How can a small helical protein cover a surface that is oily in one place and charged in the next? This site on a GTA-gp10 family protein from Bacillaceae presents methionine, isoleucine and phenylalanine side chains, bordered by exposed backbone, hydroxyl groups and glutamates. A binder must fit the nonpolar surface while compensating any polar group that it takes away from water.

Target sequence: MAKTANKERGESKLVLGEKEYTLRYDLNALVELEEKLGVPLSEMGKIQITIKNVRSMLWAGVIHQEPEITEREIGSYVDMENMEEVQTAITGAFSKVSTKN

Starting minibinder, 93 residues: SDALDDLYFVIVYNALLIIMKKMKIPGVEEIGEKIKKYGKKDPDSFFKDWKDYIEKREKIKEESKGESKKERKKKLRKARNDFVKKVIKKAQQ

Structure prediction before any mutation:
């Protein structure tokens, strides 16, 4: 059945506005994230995640599906009410289980 | 551990901080530091609890497709609150 995302392989589903996004952090997404955050991947464990960085992470996770979407556009769907759901979806896409296989 | 494990820890930790702020838990900065120390000391327990919580959220979403949005939201809030209380207890030992 294809009704659930492959969350253990680094995908997570998130509804923003009236559209469903699949968050995926492949190598291209990680390259884009390094550029947005201004730190190499090896140093990202030392950063403090800010609201701006959450927006950048969300953007990086959706560009595989919507290559022309901007941070401003995707960020316009995020507010204090759904921030928890957004963060949870990001962690699901970063699941350690998917990186092991 | 490698850089992706470190990044994953930071992401999960910050998601937990956002959840606790939304719950209006007093002293979130102090409790958050205890949680960070706990998660660094026992990452297997920390990540297992997070994984179990995410799986429970997904199960609730799947099983509640025929329910009202209010009933679904109530179940998700209970699962979140139970999870946060568990992690705080572990962090304070």
């Amino acid at each position: 059945m294809a009704k659930t995302a492959n969350k253990e392989r680094g995908e997570s589903k998130l509804v923003l506005g009236e559209k469903e996004y699949t968050l995926r952090y492949d190598l291209n997404a990680l390259v884009e994230l390094e550029e947005k955050l201004g730190v190499p991947l090896s140093e990202m464990g030392k950063i403090q995640i800010t609201i701006k960085n959450v927006r950048s992470m969300l953007w990086a996770g959706v560009i595989h599906q919507e290559p022309e979407i901007t941070e401003r556009e995707i960020g316009s769907y995020v507010d204090m009410e759904n921030m928890e759901e957004v963060q949870t979806a990001i962690t699901g896409a970063f699941s350690k289980v998917s990186t092991k296989n | 551990s490698d850089a992706l494990d470190d990044l994953y820890f930071v992401i999960v930790y910050n998601a937990l901080l956002i959840i606790m702020k939304k719950m209006k838990i007093p002293g979130v900065e102090e409790i958050g530091e205890k949680i960070k120390k706990y998660g660094k000391k026992d990452p297997d327990s920390f990540f297992k609890d997070w994984k179990d919580y995410i799986e429970k959220r997904e199960k609730i979403k799947e099983e509640s497709k025929g329910e009202s949005k209010k009933e679904r939201k109530k179940k998700l809030r209970k699962a979140r609150n139970d999870f946060v209380k568990k992690v705080i207890k572990k962090a304070q030992q």

The binder lays helix 1 along the site, with further contacts from helices 3 and 4. Every structure here, and every gain, loss or lack of effect, is a computational estimate rather than a measurement. Each step mutates the incumbent, the best binder so far, and is compared with it.

## Step 1: Positions 10 and 15

Val10→Lys + Ala15→Gln puts longer, polar side chains on helix 1, where Val10 rests on target Gly45 and Ile49, and Ala15 on target Gln87. Predicted affinity falls. The variant cannot be placed reliably on the target, so contacts cannot tell us which mutation is responsible.

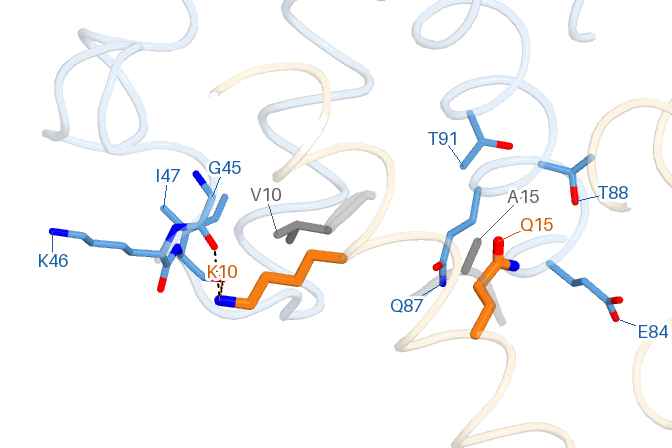
Val10→Lys + Ala15→Gln near target Gly45 and Gln87, with old side chains gray, new ones orange and target residues blue. The close-ups each come from a single predicted structure, whose polar contacts are dashed; a bond that most other predictions lack is treated as absent in the text.

## Step 2: Positions 7 and 51

In Leu7→Met + Lys51→Ile, the original leucine lies against target Met44 and Phe94, while the lysine has no lasting partner. The variant ranks worse. Met7 keeps both contacts and reaches target Leu33, but binder Ile18 leaves target Gln87. Ordering a flexible methionine may cost more than its reach repays, although Ile51 could also contribute.

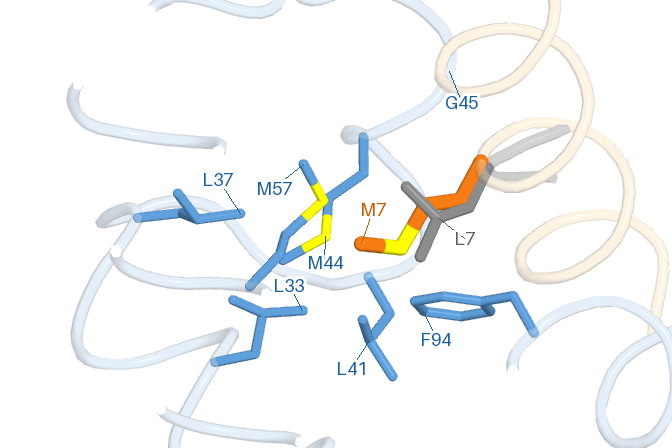
Leu7→Met beside target Leu33, Met44 and Phe94.

## Step 3: Positions 4 and 57

Leu4→Ala + Arg57→Trp replaces a leucine touching target Leu41 and an arginine that pairs with target Glu85 and leans on Thr88. The modelled interface deteriorates. Ala4 only grazes target Val97, and Trp57 covers target Glu85, Thr88 and Ala89. The ring's packing probably fails to repay the lost salt bridge and leucine contact.

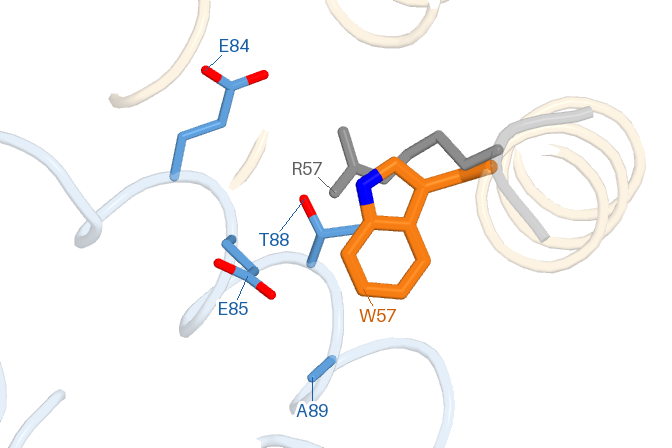
Arg57→Trp beside target Glu85, Thr88 and Ala89.

## Step 4: Positions 15 and 19

Ala15→Gln + Ile19→Leu alters successive helical turns, which meet target Gln87 and Glu84 respectively. Predicted affinity decreases sharply, and no dependable binding geometry emerges. Gln15 is shared with step 1, which casts suspicion on its extra bulk, though it has not been tested alone.

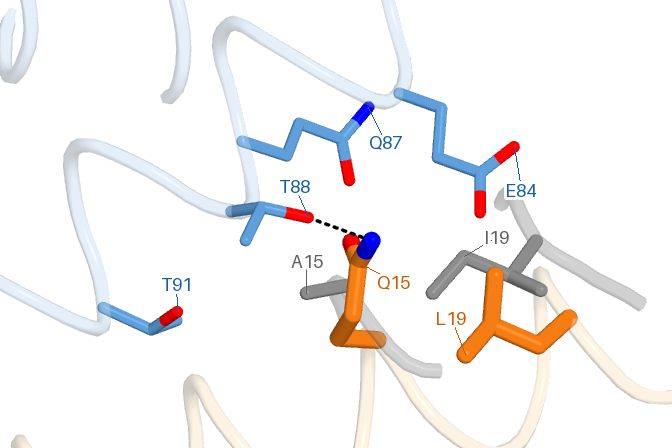
Ala15→Gln + Ile19→Leu near target Glu84, Gln87 and Thr88.

## Step 5: Positions 5 and 8

Consider Asp5→Glu + Tyr8→Arg. The aspartate brushes target Lys96, and the tyrosine lies across target Thr91, Phe94 and Ser95. Predicted affinity decreases. Glu5 finds no stable partner, while Arg8 hydrogen-bonds to target Ser98 and the Phe94 backbone. These bonds must compete with water and may be a poor exchange for aromatic packing.

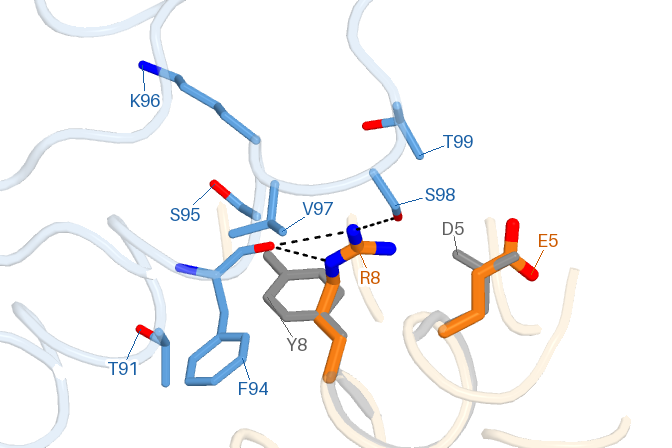
Asp5→Glu + Tyr8→Arg near target Phe94, Lys96 and Ser98.

## Step 6: Position 10

Val10→Lys now appears alone, replacing the valine that sits against target Gly45 and Ile49. Predicted affinity rises, and this variant displaces the starting design as incumbent.

Lys10 still packs against target Ile49 and adds hydrogen bonds to the target backbone at Gly45 and Ile47. Lysine seems suited to both jobs: its methylene groups cover nonpolar surface while its ammonium group donates to carbonyl oxygens. Binder Ala3 and Asp5 also gain bonds to the target backbone, at Gly45 and Thr99 respectively. By comparison, the loss in step 1 points to Gln15.

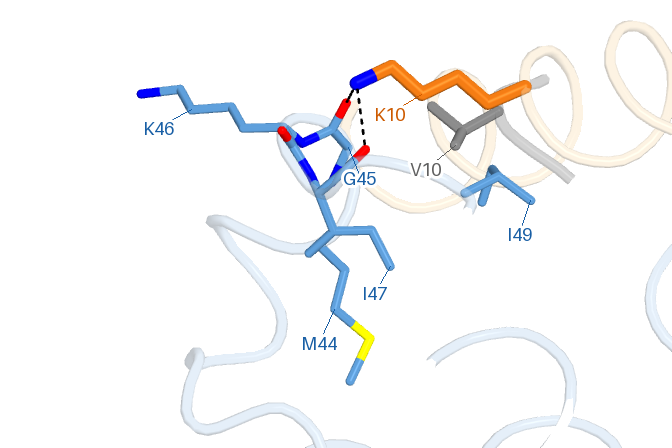
Val10→Lys beside target Gly45, Ile47 and Ile49.

## Step 7: Positions 3 and 6

Ala3→Tyr + Asp6→Pro changes the start of helix 1. Ala3 touches target Ser42 and shares a backbone hydrogen bond with target Gly45, which Asp6 also contacts. The design ranks far worse. Tyr3 meets target Leu41 and Ser42 and Pro6 stays against target Gly45, but the backbone bond disappears. Proline, lacking an amide hydrogen, may distort the helix, or tyrosine may prevent close approach.

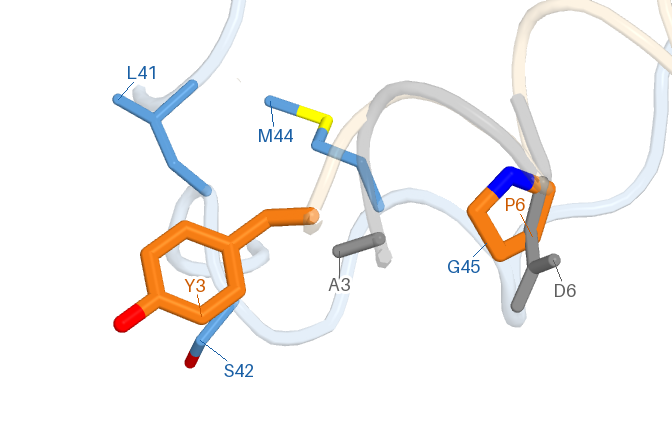
Ala3→Tyr + Asp6→Pro near target Leu41, Ser42 and Gly45.

## Step 8: Positions 5 and 10

Asp5→His + Lys10→Gln exchanges two hydrogen-bonding residues: Asp5 engages target Ser98 and Thr99, and Lys10 the target backbone at Gly45 and Ile47. Predicted affinity falls steeply. His5 merely skims target Ser98, and Gln10 rests on target Gly45 and Ile49 without lysine's bonds. Losing polar anchors at both positions is the likely cause, in unknown proportions.

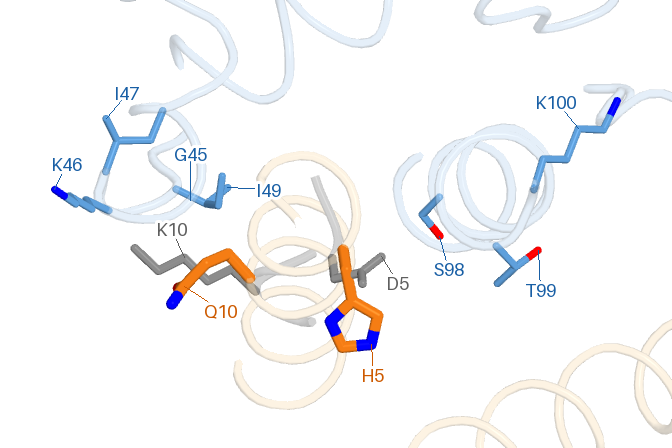
Asp5→His + Lys10→Gln near target Gly45, Ile49 and Ser98.

## Step 9: Positions 11 and 12

Ile11→Leu + Val12→Ile reshapes the middle of helix 1. Ile11 sits among target Met57, Ile90, Thr91 and Phe94, and Val12 touches target Thr91. The modelled interface improves, and both mutations join Lys10 in the incumbent.

Leu11 trades target Thr91 for Ile49 while retaining its other partners, and Ile12 remains on target Thr91. Moving the branch point outward may let residue 11 fit the nonpolar hollow better, and leucine also favors helices. The added carbon of Ile12 may share the credit.

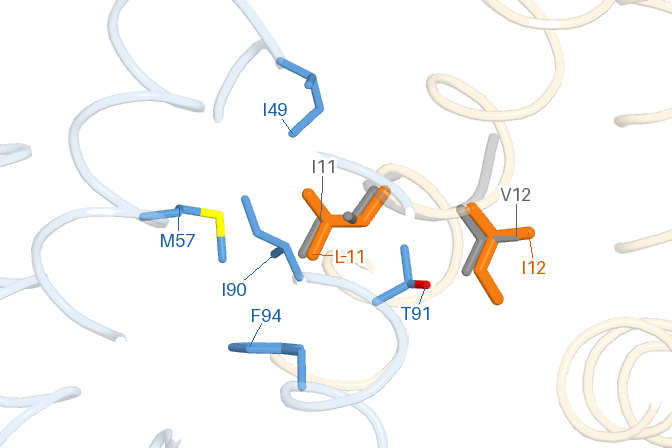
Ile11→Leu + Val12→Ile among target Ile49, Met57, Ile90, Thr91 and Phe94.

## Step 10: Positions 47 and 50

On helix 3, Phe47→Asp + Trp50→Thr replaces a ring lying against target Lys100 and an indole that both covers and hydrogen-bonds to target Thr91. Predicted affinity decreases greatly. Asp47 makes no persistent contact, and Thr50 hardly reaches target Thr91. Both side chains appear too short to stand in for the rings.

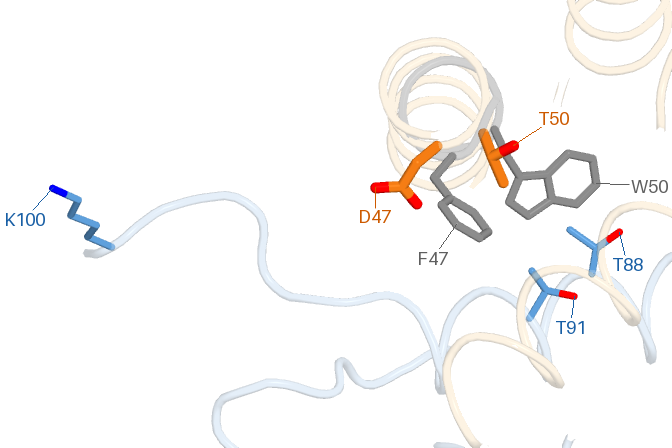
Phe47→Asp + Trp50→Thr near target Thr88, Thr91 and Lys100.

## Step 11: Position 12

Ile12→Tyr introduces a ring where isoleucine meets target Thr91. The variant ranks much worse. Tyr12 keeps that contact and adds packing and a hydrogen bond with target Ser95, but binder Asp5 loses its bonds to target Ser98 and Thr99. The ring may displace this stretch of the target, so that a local gain carries a greater cost nearby.

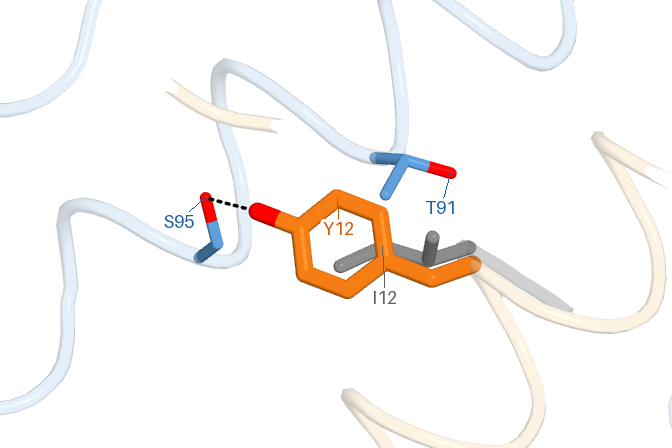
Ile12→Tyr beside target Thr91 and Ser95.

## Step 12: Positions 1 and 47

In Ser1→Glu + Phe47→Trp, the original serine lightly touches target Thr99 and the phenylalanine rests on target Lys100. The modelled interface deteriorates markedly. Glu1 has no regular partner, and Trp47 still contacts target Lys100. These small differences do not explain the loss.

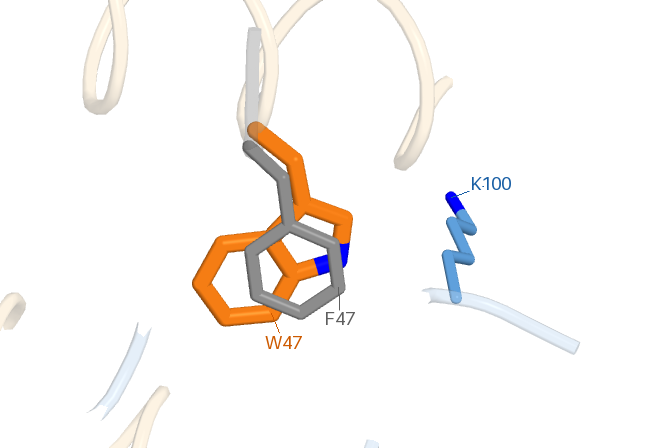
Phe47→Trp beside target Lys100.

## Step 13: Positions 22 and 44

Lys22→Tyr + Asp44→Trp swaps charges for rings. Lys22 forms a salt bridge with target Glu84 and bonds to the target's Glu81 backbone, while Asp44 just reaches target Lys100. Predicted affinity falls a long way. Tyr22 turns to target Met80, contacting it and bonding to its backbone, and Trp44 finds no steady partner. Removing a positive charge from this acidic patch plausibly contributes.

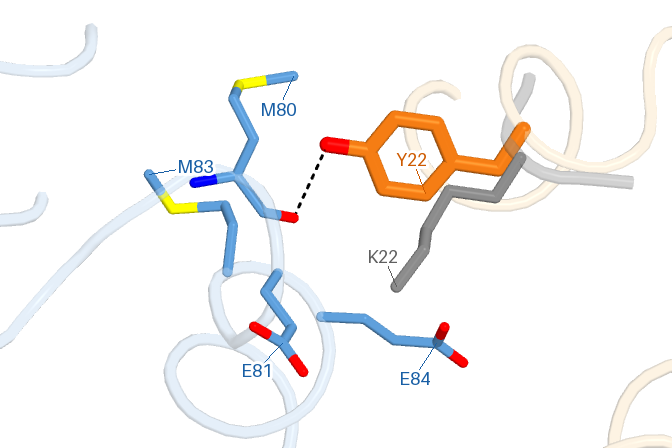
Lys22→Tyr near target Met80, Glu81 and Glu84.

## Step 14: Positions 7 and 12

Next comes Leu7→Arg + Ile12→Met. Leu7 nestles against target Met44, Ile47 and Phe94, and Ile12 against target Thr91. The result ranks far worse, with no trustworthy model of the complex. Burying arginine's charge among nonpolar groups is a likely penalty, although the effect of Met12 cannot be separated.

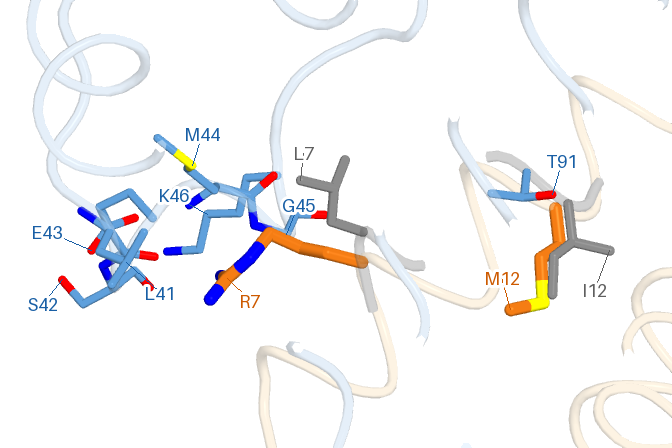
Leu7→Arg + Ile12→Met laid onto the incumbent's pose, near target Met44 and Thr91.

## Step 15: Position 11

Leu11→Lys changes the residue enclosed by target Ile49, Met57, Ile90 and Phe94. Predicted affinity decreases drastically, and the binder's placement becomes uncertain. Compare binder position 10, where lysine finds backbone oxygens. One residue along, the same ammonium group would presumably shed its water and receive little in return.

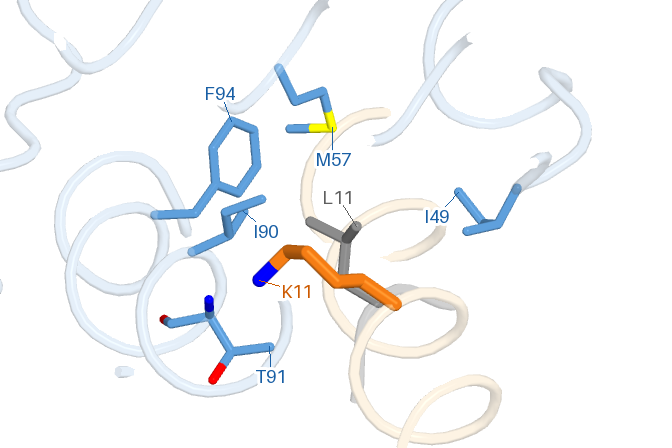
Leu11→Lys laid onto the incumbent's pose, among target Ile49, Met57, Ile90 and Phe94.

## Step 16: Positions 4 and 80

Leu4→Ser + Arg80→Met replaces a leucine in glancing contact with target Leu41, Phe94 and Val97, and a helix 4 arginine paired with target Glu84. The modelled interface deteriorates severely. Ser4 hydrogen-bonds to target Asn101, Met80 has no lasting contact, and binder Asp5 releases target Thr99. Both the missing salt bridge and the rearrangement near Ser4 could matter.

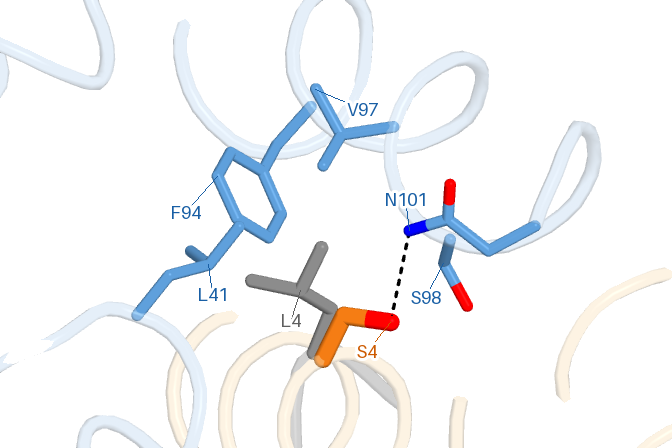
Leu4→Ser near target Leu41, Val97 and Asn101.

## Step 17: Position 50

Trp50→Leu puts an aliphatic side chain in place of the indole that packs and hydrogen-bonds at target Thr91. Predicted affinity falls sharply. Leu50 scarcely meets that threonine, and binder Asp5 again loses target Thr99. Since polar threonine in step 10 also fell short, the position seems to need tryptophan's reach, its hydrogen-bond donor, or both.

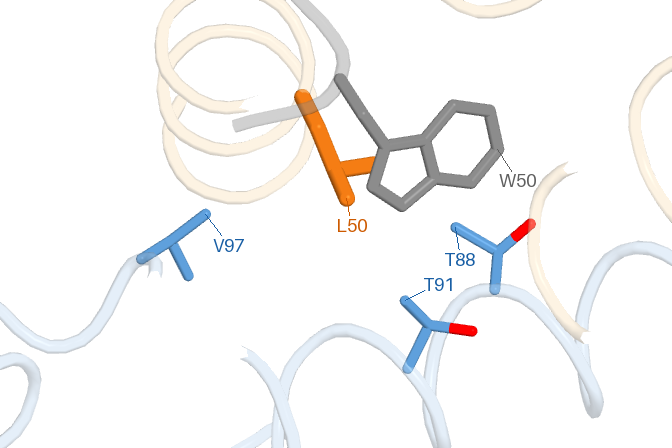
Trp50→Leu near target Thr88, Thr91 and Val97.

## Step 18: Positions 15 and 22

Ala15→Leu + Lys22→Leu alters an alanine now only brushing target Gln87 and the lysine that holds target Glu81 and Glu84. This design ranks worse. Leu15 lies against target Gln87 and Thr88, but Leu22 only grazes target Glu84, and binder Leu11 and Ile12 lose target Ile90 and Thr91 respectively. The salt bridge is gone, as in step 13, and bulk at position 15 may disturb neighboring packing.

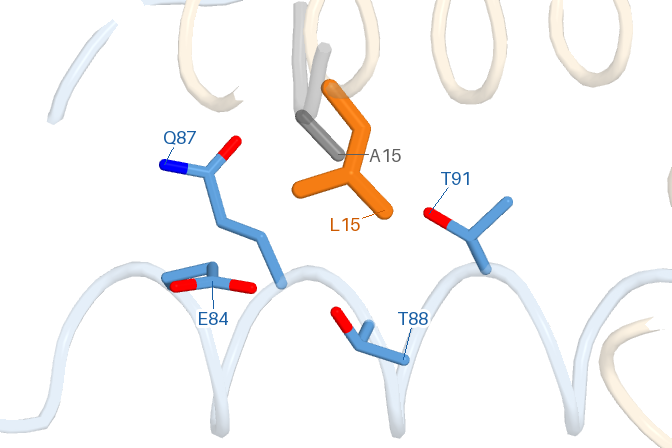
Ala15→Leu beside target Gln87 and Thr88.

## Step 19: Positions 2 and 14

In Asp2→Asn + Asn14→Leu, the original aspartate has no consistent partner, while Asn14 touches target Ile49 and hydrogen-bonds to target Gln87. Predicted affinity increases, and the variant becomes the incumbent.

Leu14 gives up the hydrogen bond but packs against target Ile49, Val54 and Gln87, and that glutamine now bonds to the backbone of binder Leu11. The nonpolar contact thus grows without stranding a polar group, which probably explains the gain. Asn2 makes only faint contact with target Thr99, but its contribution cannot be excluded.

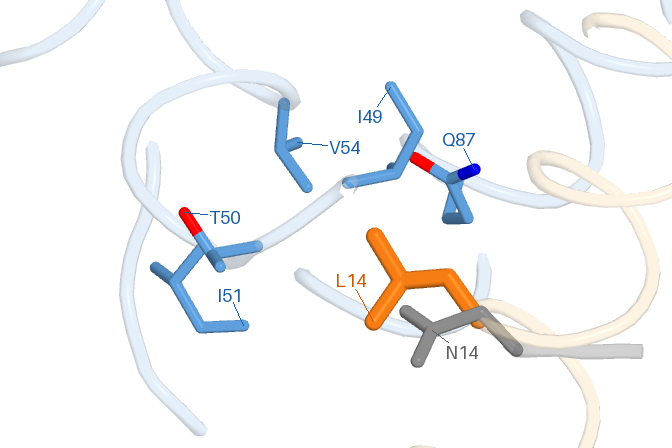
Asn14→Leu beside target Ile49, Val54 and Gln87.

## What the target asks of a binder

The best design overall is that of step 19. It carries Asp2→Asn + Val10→Lys + Ile11→Leu + Val12→Ile + Asn14→Leu, ranks far better than the start, and has a confidently predicted interface.

Final sequence: SNALDDLYFKLIYLALLIIMKKMKIPGVEEIGEKIKKYGKKDPDSFFKDWKDYIEKREKIKEESKGESKKERKKKLRKARNDFVKKVIKKAQQ

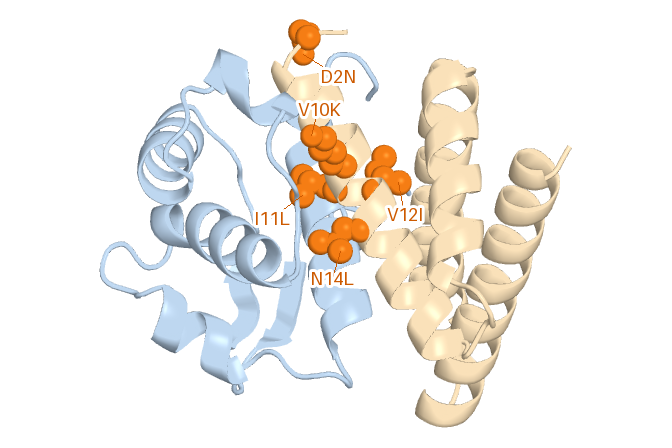
The final complex, with the target pale blue, the binder pale orange and side chains that differ from the start as orange spheres.

The predictions favor a nonpolar stripe along helix 1. Leucines at binder positions 7, 11 and 14 cover target Met44, Ile49, Val54, Met57, Ile90 and Phe94. Beside them, the preferred pattern is an aromatic ring at 8, a compact branched residue at 12 and alanine at 15. From helix 3, binder Trp50 supplies packing and a hydrogen bond at target Thr91.

Around this center, the models favor charged residues with specific partners. Binder Lys10 bonds to the target backbone at Gly45 and Ile47, binder Asp5 holds target Ser98 and Thr99, and binder Lys22 and Arg80 pair with target Glu84. Binder Arg57 and Lys61 also meet an acid, target Glu85 at the start and Glu11 in the final model.

Single mutations give the clearest predicted warnings: avoid lysine at binder position 11, tyrosine at 12 and leucine at 50. Paired mutations argue, less directly, against glutamine at 15, arginine at 7 or 8, proline early in helix 1, and removal of the positive charges facing the target's glutamates. A new contact is favored only when it is worth more than those it displaces.